# Tuning a helical minibinder against a DUF2147 protein

The target is a DUF2147 domain-containing protein from Hyphomicrobiaceae bacteria. Its site lies mostly on beta strands, where nonpolar L46 and V130 sit among charged residues such as D44, K58, R74 and E134.

Target sequence: MISRTAAANRKIATRLSAFALAAGMGALLAVPSAHASRFDGSWDMLLQTTNGHCGKIKIDVAVTGGEISATGGRFVFHKIALGGHVGPAGHVNIKGIAGPRTAWGTGRFGREHAQGKWHGVGPSGKCNGVWAAERV

The starting binder has 76 residues and three helices: EESKMSSSSQQRFLRAILRMERELRRLRRNGGGSAALQRKAEAFERFFRAFLENDEDDDASFRSIQEDFRRALRSA

A model of the two together, with the target as the first chain:
């Protein structure tokens, strides 16, 4: 071990920074920041199966620039991935993945609460249900 | 006999659960509250854990869950 490795790591980090700046100057420097949305913030979301046997999931959600992501969950064995965008009027399409479970949702965000419906698949087969969320 | 709850009613129930969880967390952080509030928070936590672990989707199970929620709110 390995002063060469440490020096190489610094040089790699330096080149990656220069490479990122060069790429950014060509295309990414003009990329606008995500705009704040009136729906931005932390949300608690709860999904419930109403037909089928896919159970229930509580998800910690962040909305940033209107973009939806999962920041945690309760009673889940797998990491939760959420994606979606909340439009200006609050309409949303969400896709979620948690291990063997995949769900596609639609719904509406208001300032303090949101709700909708979903359908998906899990280990027990196809299912559908409702979801709701409340601002933290 | 009675039909399933509507999607709207189910969504409102989920929101009520989430709001109660949030409010009890806030009250706990603000000094823990009275012994009665602590008992109510514990009863709600038992309810919420059972709710999340329940995988039944029939109307009788859902009515039982709603009654358990109301009972947790009344505990003191």
């Amino acid at each position: 071990m390995i002063s060469r490795t440490a020096a190489a790591n610094r040089k790699i980090a330096t080149r990656l920074s220069a490479f990122a700046l060069a790429a950014g100057m060509g295309a990414l420097l003009a990329v606008p920041s995500a705009h704040a949305s009136r729906f931005d913030g932390s949300w608690d979301m709860l999904l419930q199966t109403t037909n089928g046997h896919c159970g229930k999931i509580k998800i910690d959600v962040a909305v940033t620039g209107g973009e939806i992501s999962a920041t945690g969950g309760r009673f889940v064995f797998h990491k939760i991935a959420l994606g979606g965008h909340v439009g200006p009027a609050g309409h949303v399409n969400i896709k979620g993945i948690a291990g063997p479970r995949t769900a596609w949702g639609t719904g509406r965000f208001g300032r303090e609460h949101a709700q909708g419906k979903w359908h998906g698949v899990g280990p027990s087969g196809k299912c559908n249900g409702v979801w709701a969320a409340e601002r933290v | 006999e009675e039909s399933k709850m509507s999607s709207s009613s189910q969504q409102r129930f989920l929101r009520a659960i989430l709001r109660m969880e949030r409010e009890l967390r806030r009250l706990r952080r603000n000094g823990g509250g009275s012994a009665a509030l602590q008992r109510k928070a514990e009863a709600f936590e038992r309810f919420f854990r059972a709710f999340l672990e329940n995988d039944e989707d029939d109307d009788a199970s859902f009515r039982s869950i709603q009654e358990d929620f109301r009972r947790a709110l009344r505990s003191a």

Structures and outcomes here are all computed, so every statement about binding is a prediction from a modelled interface. Each candidate adds two mutations to the template, the best design so far, and is compared with it.

## 1. What do R19Y and R49D do?

Binder R19, in helix 1, forms a salt bridge with target E134, while R49, in helix 2, touches target F75 near the like-charged R74. The modelled interface deteriorates sharply, and the binder cannot be placed reliably. An acid near R74 looks attractive, but may not make up for the lost bridge.

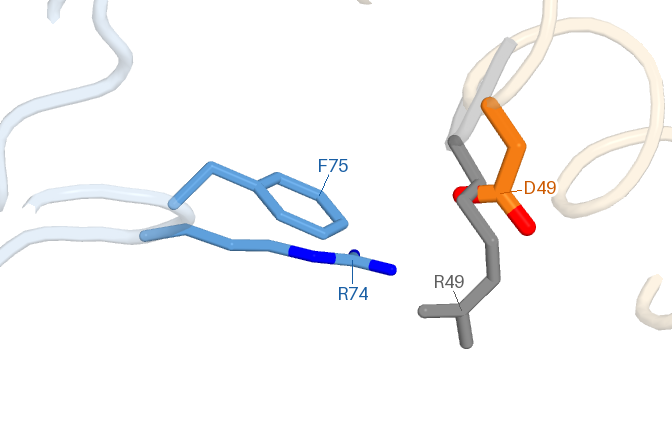
R49D overlaid on the earlier pose beside target R74 and F75, with the old side chain gray, the new one orange and target residues blue. Each close-up shows one of several predicted models, with close polar atoms joined by dashes; the description keeps to bonds found in a majority of the models.

## 2. How does the loop take D55L and D57Y?

Binder D55 grazes target H53 and G55, and D57 brushes the target from T49 to H53. The candidate scores far below the template. Its position is uncertain, and such faint contacts don't explain why.

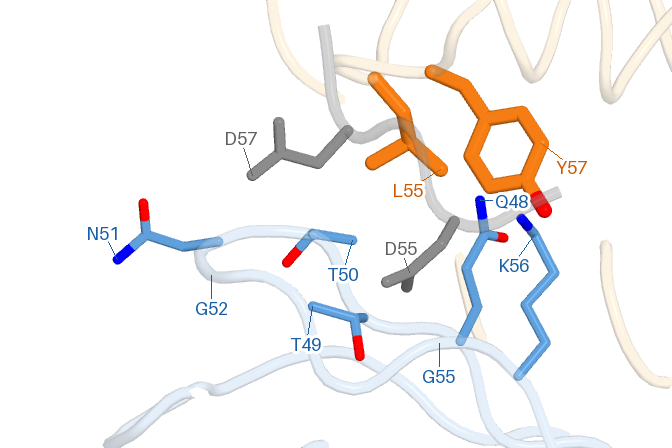
D55L and D57Y overlaid on the earlier pose, near target Q48 to G52, G55 and K56.

## 3. What follows from F51N and F62V?

Binder F51, in helix 2, rests against target L46, Q48 and K56, and F62, in helix 3, also meets Q48. The pair is predicted to diminish binding greatly. No dependable arrangement emerges; removing two aromatic rings may cost both interface coverage and support between helices.

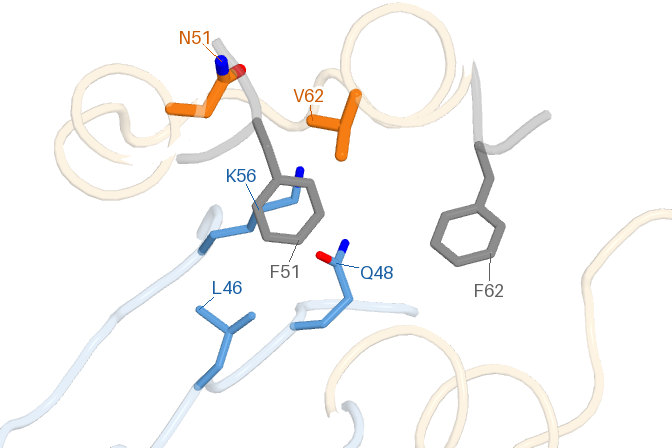
F51N and F62V with target L46, Q48 and K56.

## 4. How does helix 2 respond to F48S and R49P?

Binder F48 lies against target L46 and R74, and R49 touches target F75. The modelled interface deteriorates badly. Neither replacement holds a steady contact, and binder E45, F51 and L52 lose contacts too. Serine cannot cover what a ring does, and proline probably distorts the helix.

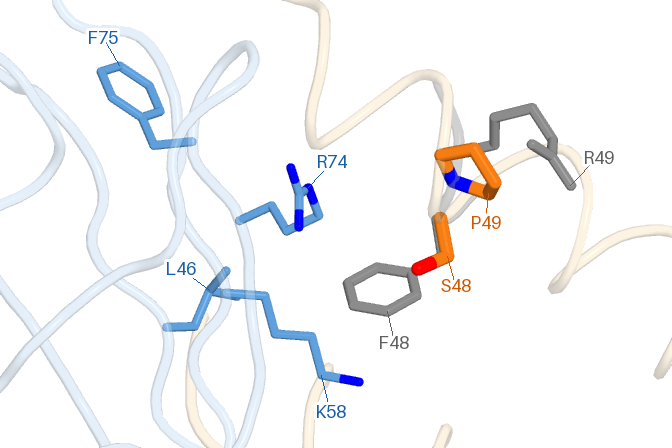
F48S and R49P with target L46, K58, R74 and F75.

## 5. Where do R19K and R22E lead?

Both binder arginines bridge to target E134, and R22 also reaches target V136 and the R135 backbone. This candidate lands far below the template, without a trustworthy placement. Lysine keeps its charge, so glutamate facing E134 is the likelier culprit, though neither is tested alone.

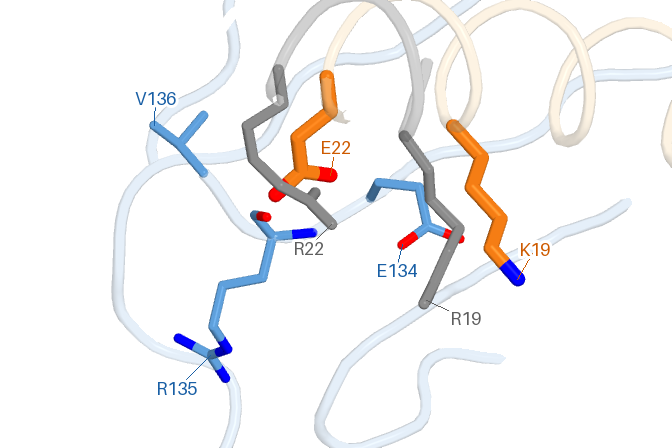
R19K and R22E overlaid on the earlier pose, with target E134, R135 and V136.

## 6. What about Q11L with R49E?

Binder Q11, in helix 1, touches target Q115 and V130 and hydrogen-bonds to the G116 backbone; R49 meets target F75. Predicted binding diminishes. Leucine keeps the packing but cannot make that hydrogen bond. E49 finds no steady partner, and binder E45 loses its bridge to target R74, so either mutation could contribute.

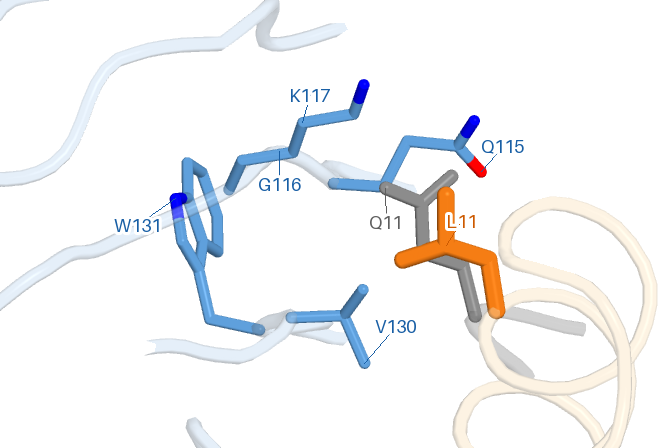
Q11L with target Q115, G116, K117, V130 and W131.

## 7. What comes of Q10N and E53D?

Binder Q10, in helix 1, skims target T50 and V130, while E53, in helix 2, skims target F75. The candidate scores below the template. N10 remains marginal, D53 loses touch, and binder E45 and L52 let go of the target's R74/F75 patch. Shortening residue 53 may unsettle that edge.

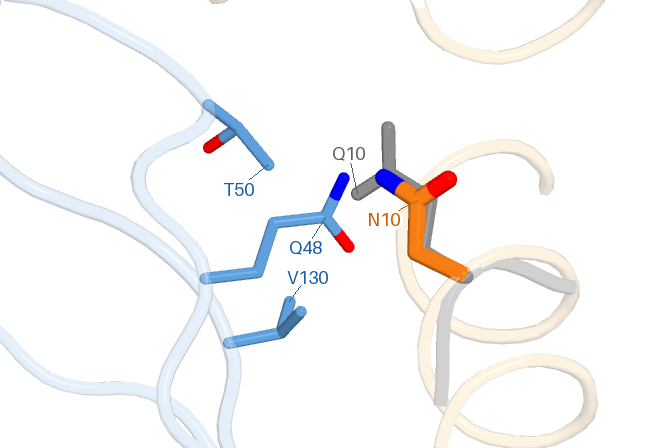
Q10N with target Q48, T50 and V130.

## 8. How do R22K and L52M fare?

Binder R22 engages target E134, R135 and V136, and L52, in helix 2, leans on target R74 and F75. The modelled interface improves, and this candidate becomes the template.

K22 preserves the salt bridge and backbone hydrogen bond while fitting against R135. M52 now spans target L46, K56, I57, K58 and F75. Flexible, unbranched methionine plausibly follows this surface better than leucine, although the gain belongs to the pair.

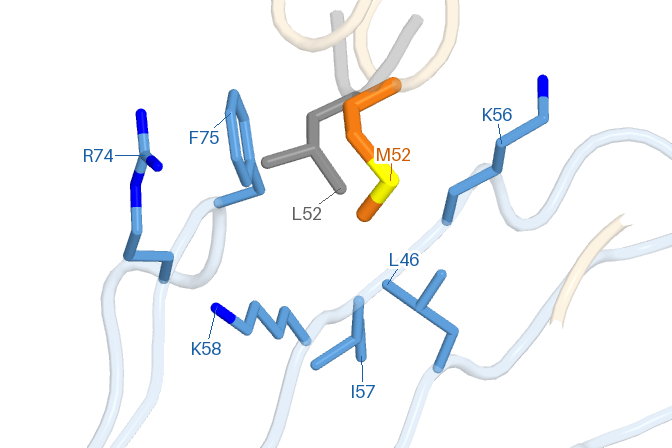
L52M with target L46, K56, I57, K58, R74 and F75.

## 9. What happens with D57S and A72V?

Binder D57 lightly meets target T50, N51 and G52, while A72, in helix 3, has no steady target contact. Together the mutations are predicted to boost binding, and both join the template. S57 only brushes target T49 and T50, and V72 stays clear, so the contacts leave the gain unexplained.

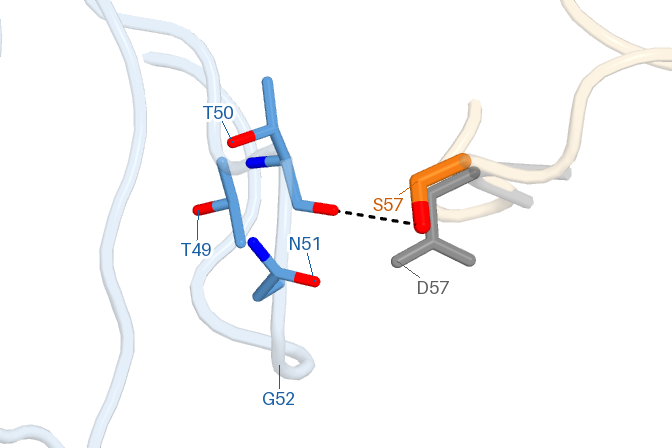
D57S beside target T49, T50, N51 and G52.

## 10. How does helix 1 take Q11N and L18H?

Binder Q11 bonds to the target's G116 backbone, and L18 nestles among target D44, L46, A133 and E134. The result falls far below the template, with no reliable docking arrangement. Asparagine may be too short for the bond, and polar histidine may fit poorly against L46.

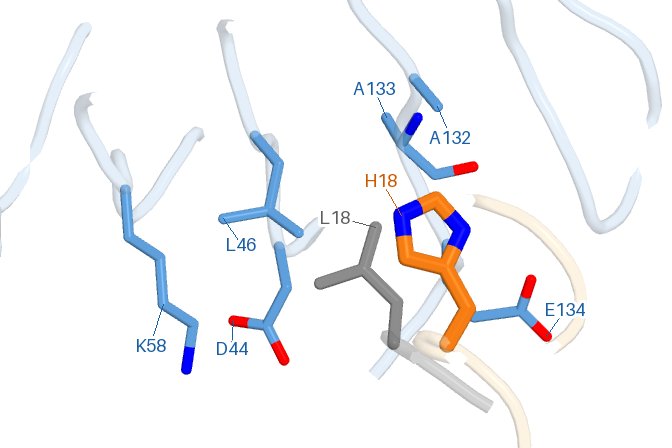
L18H overlaid on the earlier pose, among target D44, L46, K58 and A132 to E134.

## 11. What do E2L and S7D bring?

Binder E2, in the opening loop, has no steady target contact, and S7, in helix 1, grazes target K117 and V130. The candidate scores about level with the template, which stays. L2 remains detached, while D7 gains a salt bridge with K117. Competition from water may leave that bridge worth little.

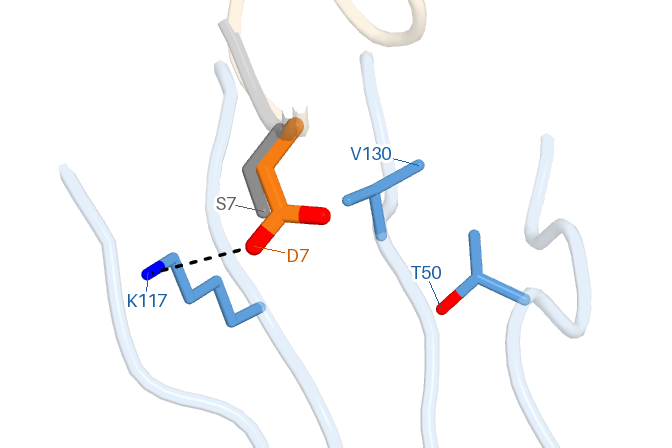
S7D with target T50, K117 and V130.

## 12. What is the effect of Q10K and A41I?

Binder Q10 now rests on target T50, while A41, in helix 2, holds no steady contact. Predicted binding is essentially unchanged, so neither mutation is kept. K10 only skims target T50 and V130, and I41 stays away. Binder F51 and F62 gain packing, perhaps offsetting the loss of E45's bridge to target R74.

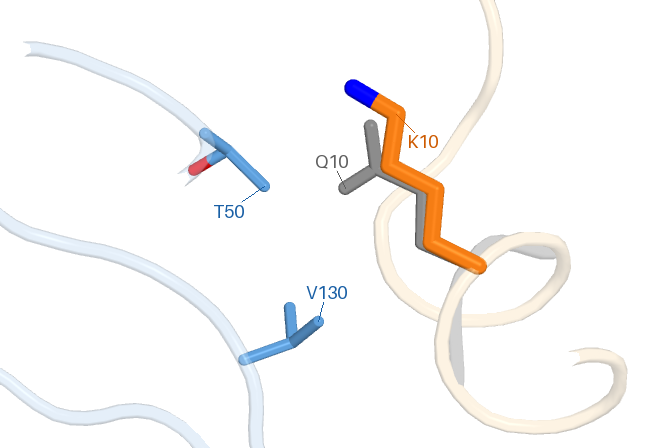
Q10K with target T50 and V130.

## 13. How do E21D and R25W play out?

In helix 1, binder E21 bridges to target K58 and R25 to target D44, each also near a like charge. The modelled interface deteriorates. D21 pairs with target R74 instead, W25 has no steady contact, and binder F48 leaves target L46. The original charges probably match this patch better.

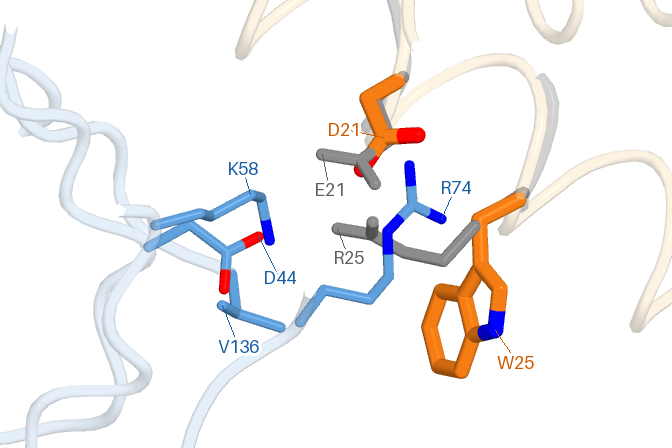
E21D and R25W with target D44, K58, R74 and V136.

## 14. What results from R49H and D55N?

Binder R49 sits near target R74, and D55 now hydrogen-bonds to target H53. A large drop in binding is predicted. Neither new residue keeps steady contact, and binder F48 loses target L46 and K58 while helix 1 gains contacts, suggesting that the binder shifts.

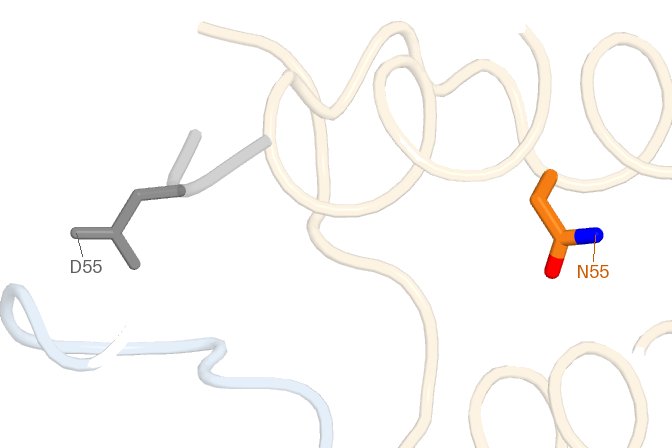
D55N, with the old binder overlaid on the new pose and no target residue near enough to draw.

## 15. What changes with L18M and M52V?

Binder L18 meets target D44, L46, A133 and E134, while M52 stretches from target L46 to F75. The candidate scores far below the template. M18 trades target A133 for M45, but V52 touches only L46. Short, branched valine probably lacks the reach, though M18 may share the blame.

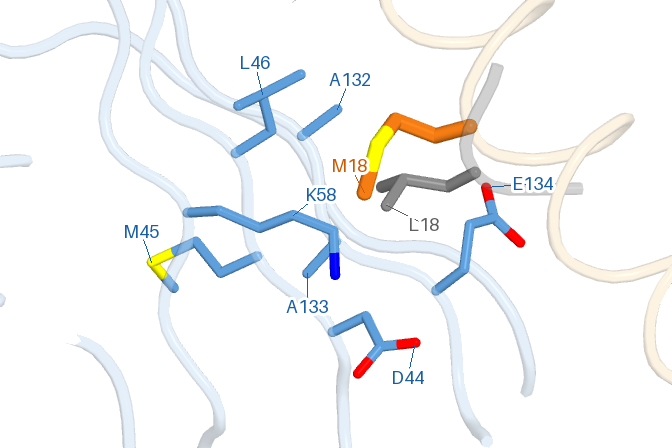
L18M among target D44, M45, L46, K58 and A132 to E134.

## 16. Where do R15Q and M52N take the design?

Binder R15, in helix 1, touches target H113 and hydrogen-bonds to Q115; M52 covers target L46, K56 to K58 and F75. The modelled interface deteriorates severely. Q15 keeps H113 and bonds to target E134 and the A133 backbone, but N52 retains only F75. Lost nonpolar coverage plausibly outweighs the new bonds.

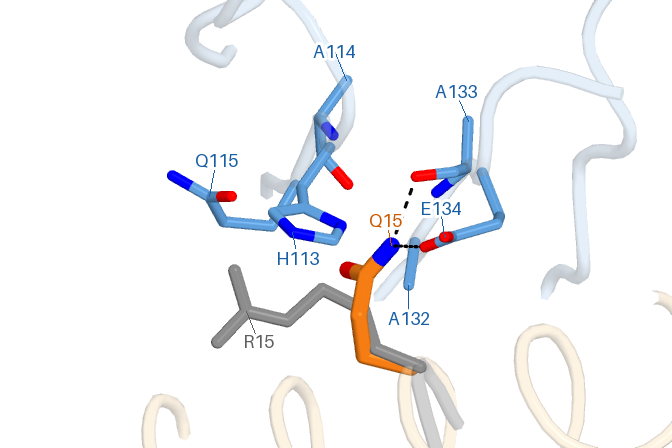
R15Q with target H113 to Q115 and A132 to E134.

## What this target wants

The best design is candidate 9, carrying R22K, L52M, D57S and A72V. It scores far above the start, with a confidently modelled interface.

Final sequence: EESKMSSSSQQRFLRAILRMEKELRRLRRNGGGSAALQRKAEAFERFFRAFMENDESDDASFRSIQEDFRRVLRSA

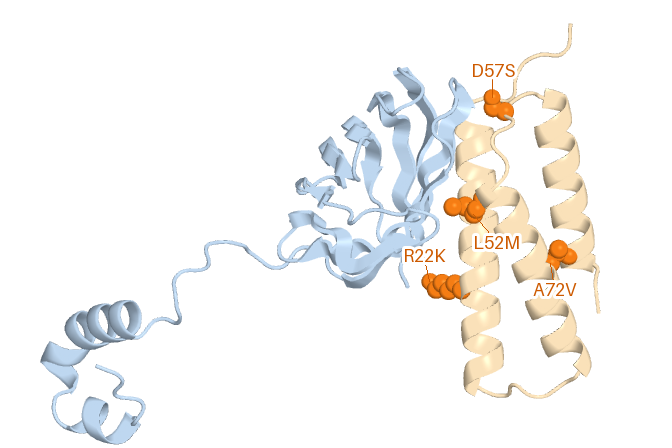
The final complex, with the target pale blue, the binder pale orange and mutated side chains as orange spheres.

The predictions favor a nonpolar center around target L46, covered by binder L14, L18, F48 and M52, with aromatic F51 alongside against target K56. Position 52 appears to want a long, flexible, nonpolar side chain. L14 is never mutated, so its role rests on contacts alone.

Around that center, the models favor positive binder residues at 19 and 22 facing target E134, glutamine at 11 reaching the target's G116 backbone, and R15 beside target H113 and Q115. Binder E21 and R25 complement target K58 and D44, while D55 bonds to target H53. Every candidate replacing binder R49 scores lower, despite its like-charged neighbor on the target.

The predictions argue against small or polar residues in the center, proline in helix 2, an acid at binder position 22 and two bulky hydrophobic replacements in the loop at 55 and 57. Because mutations always come in pairs, each single-position preference remains an inference.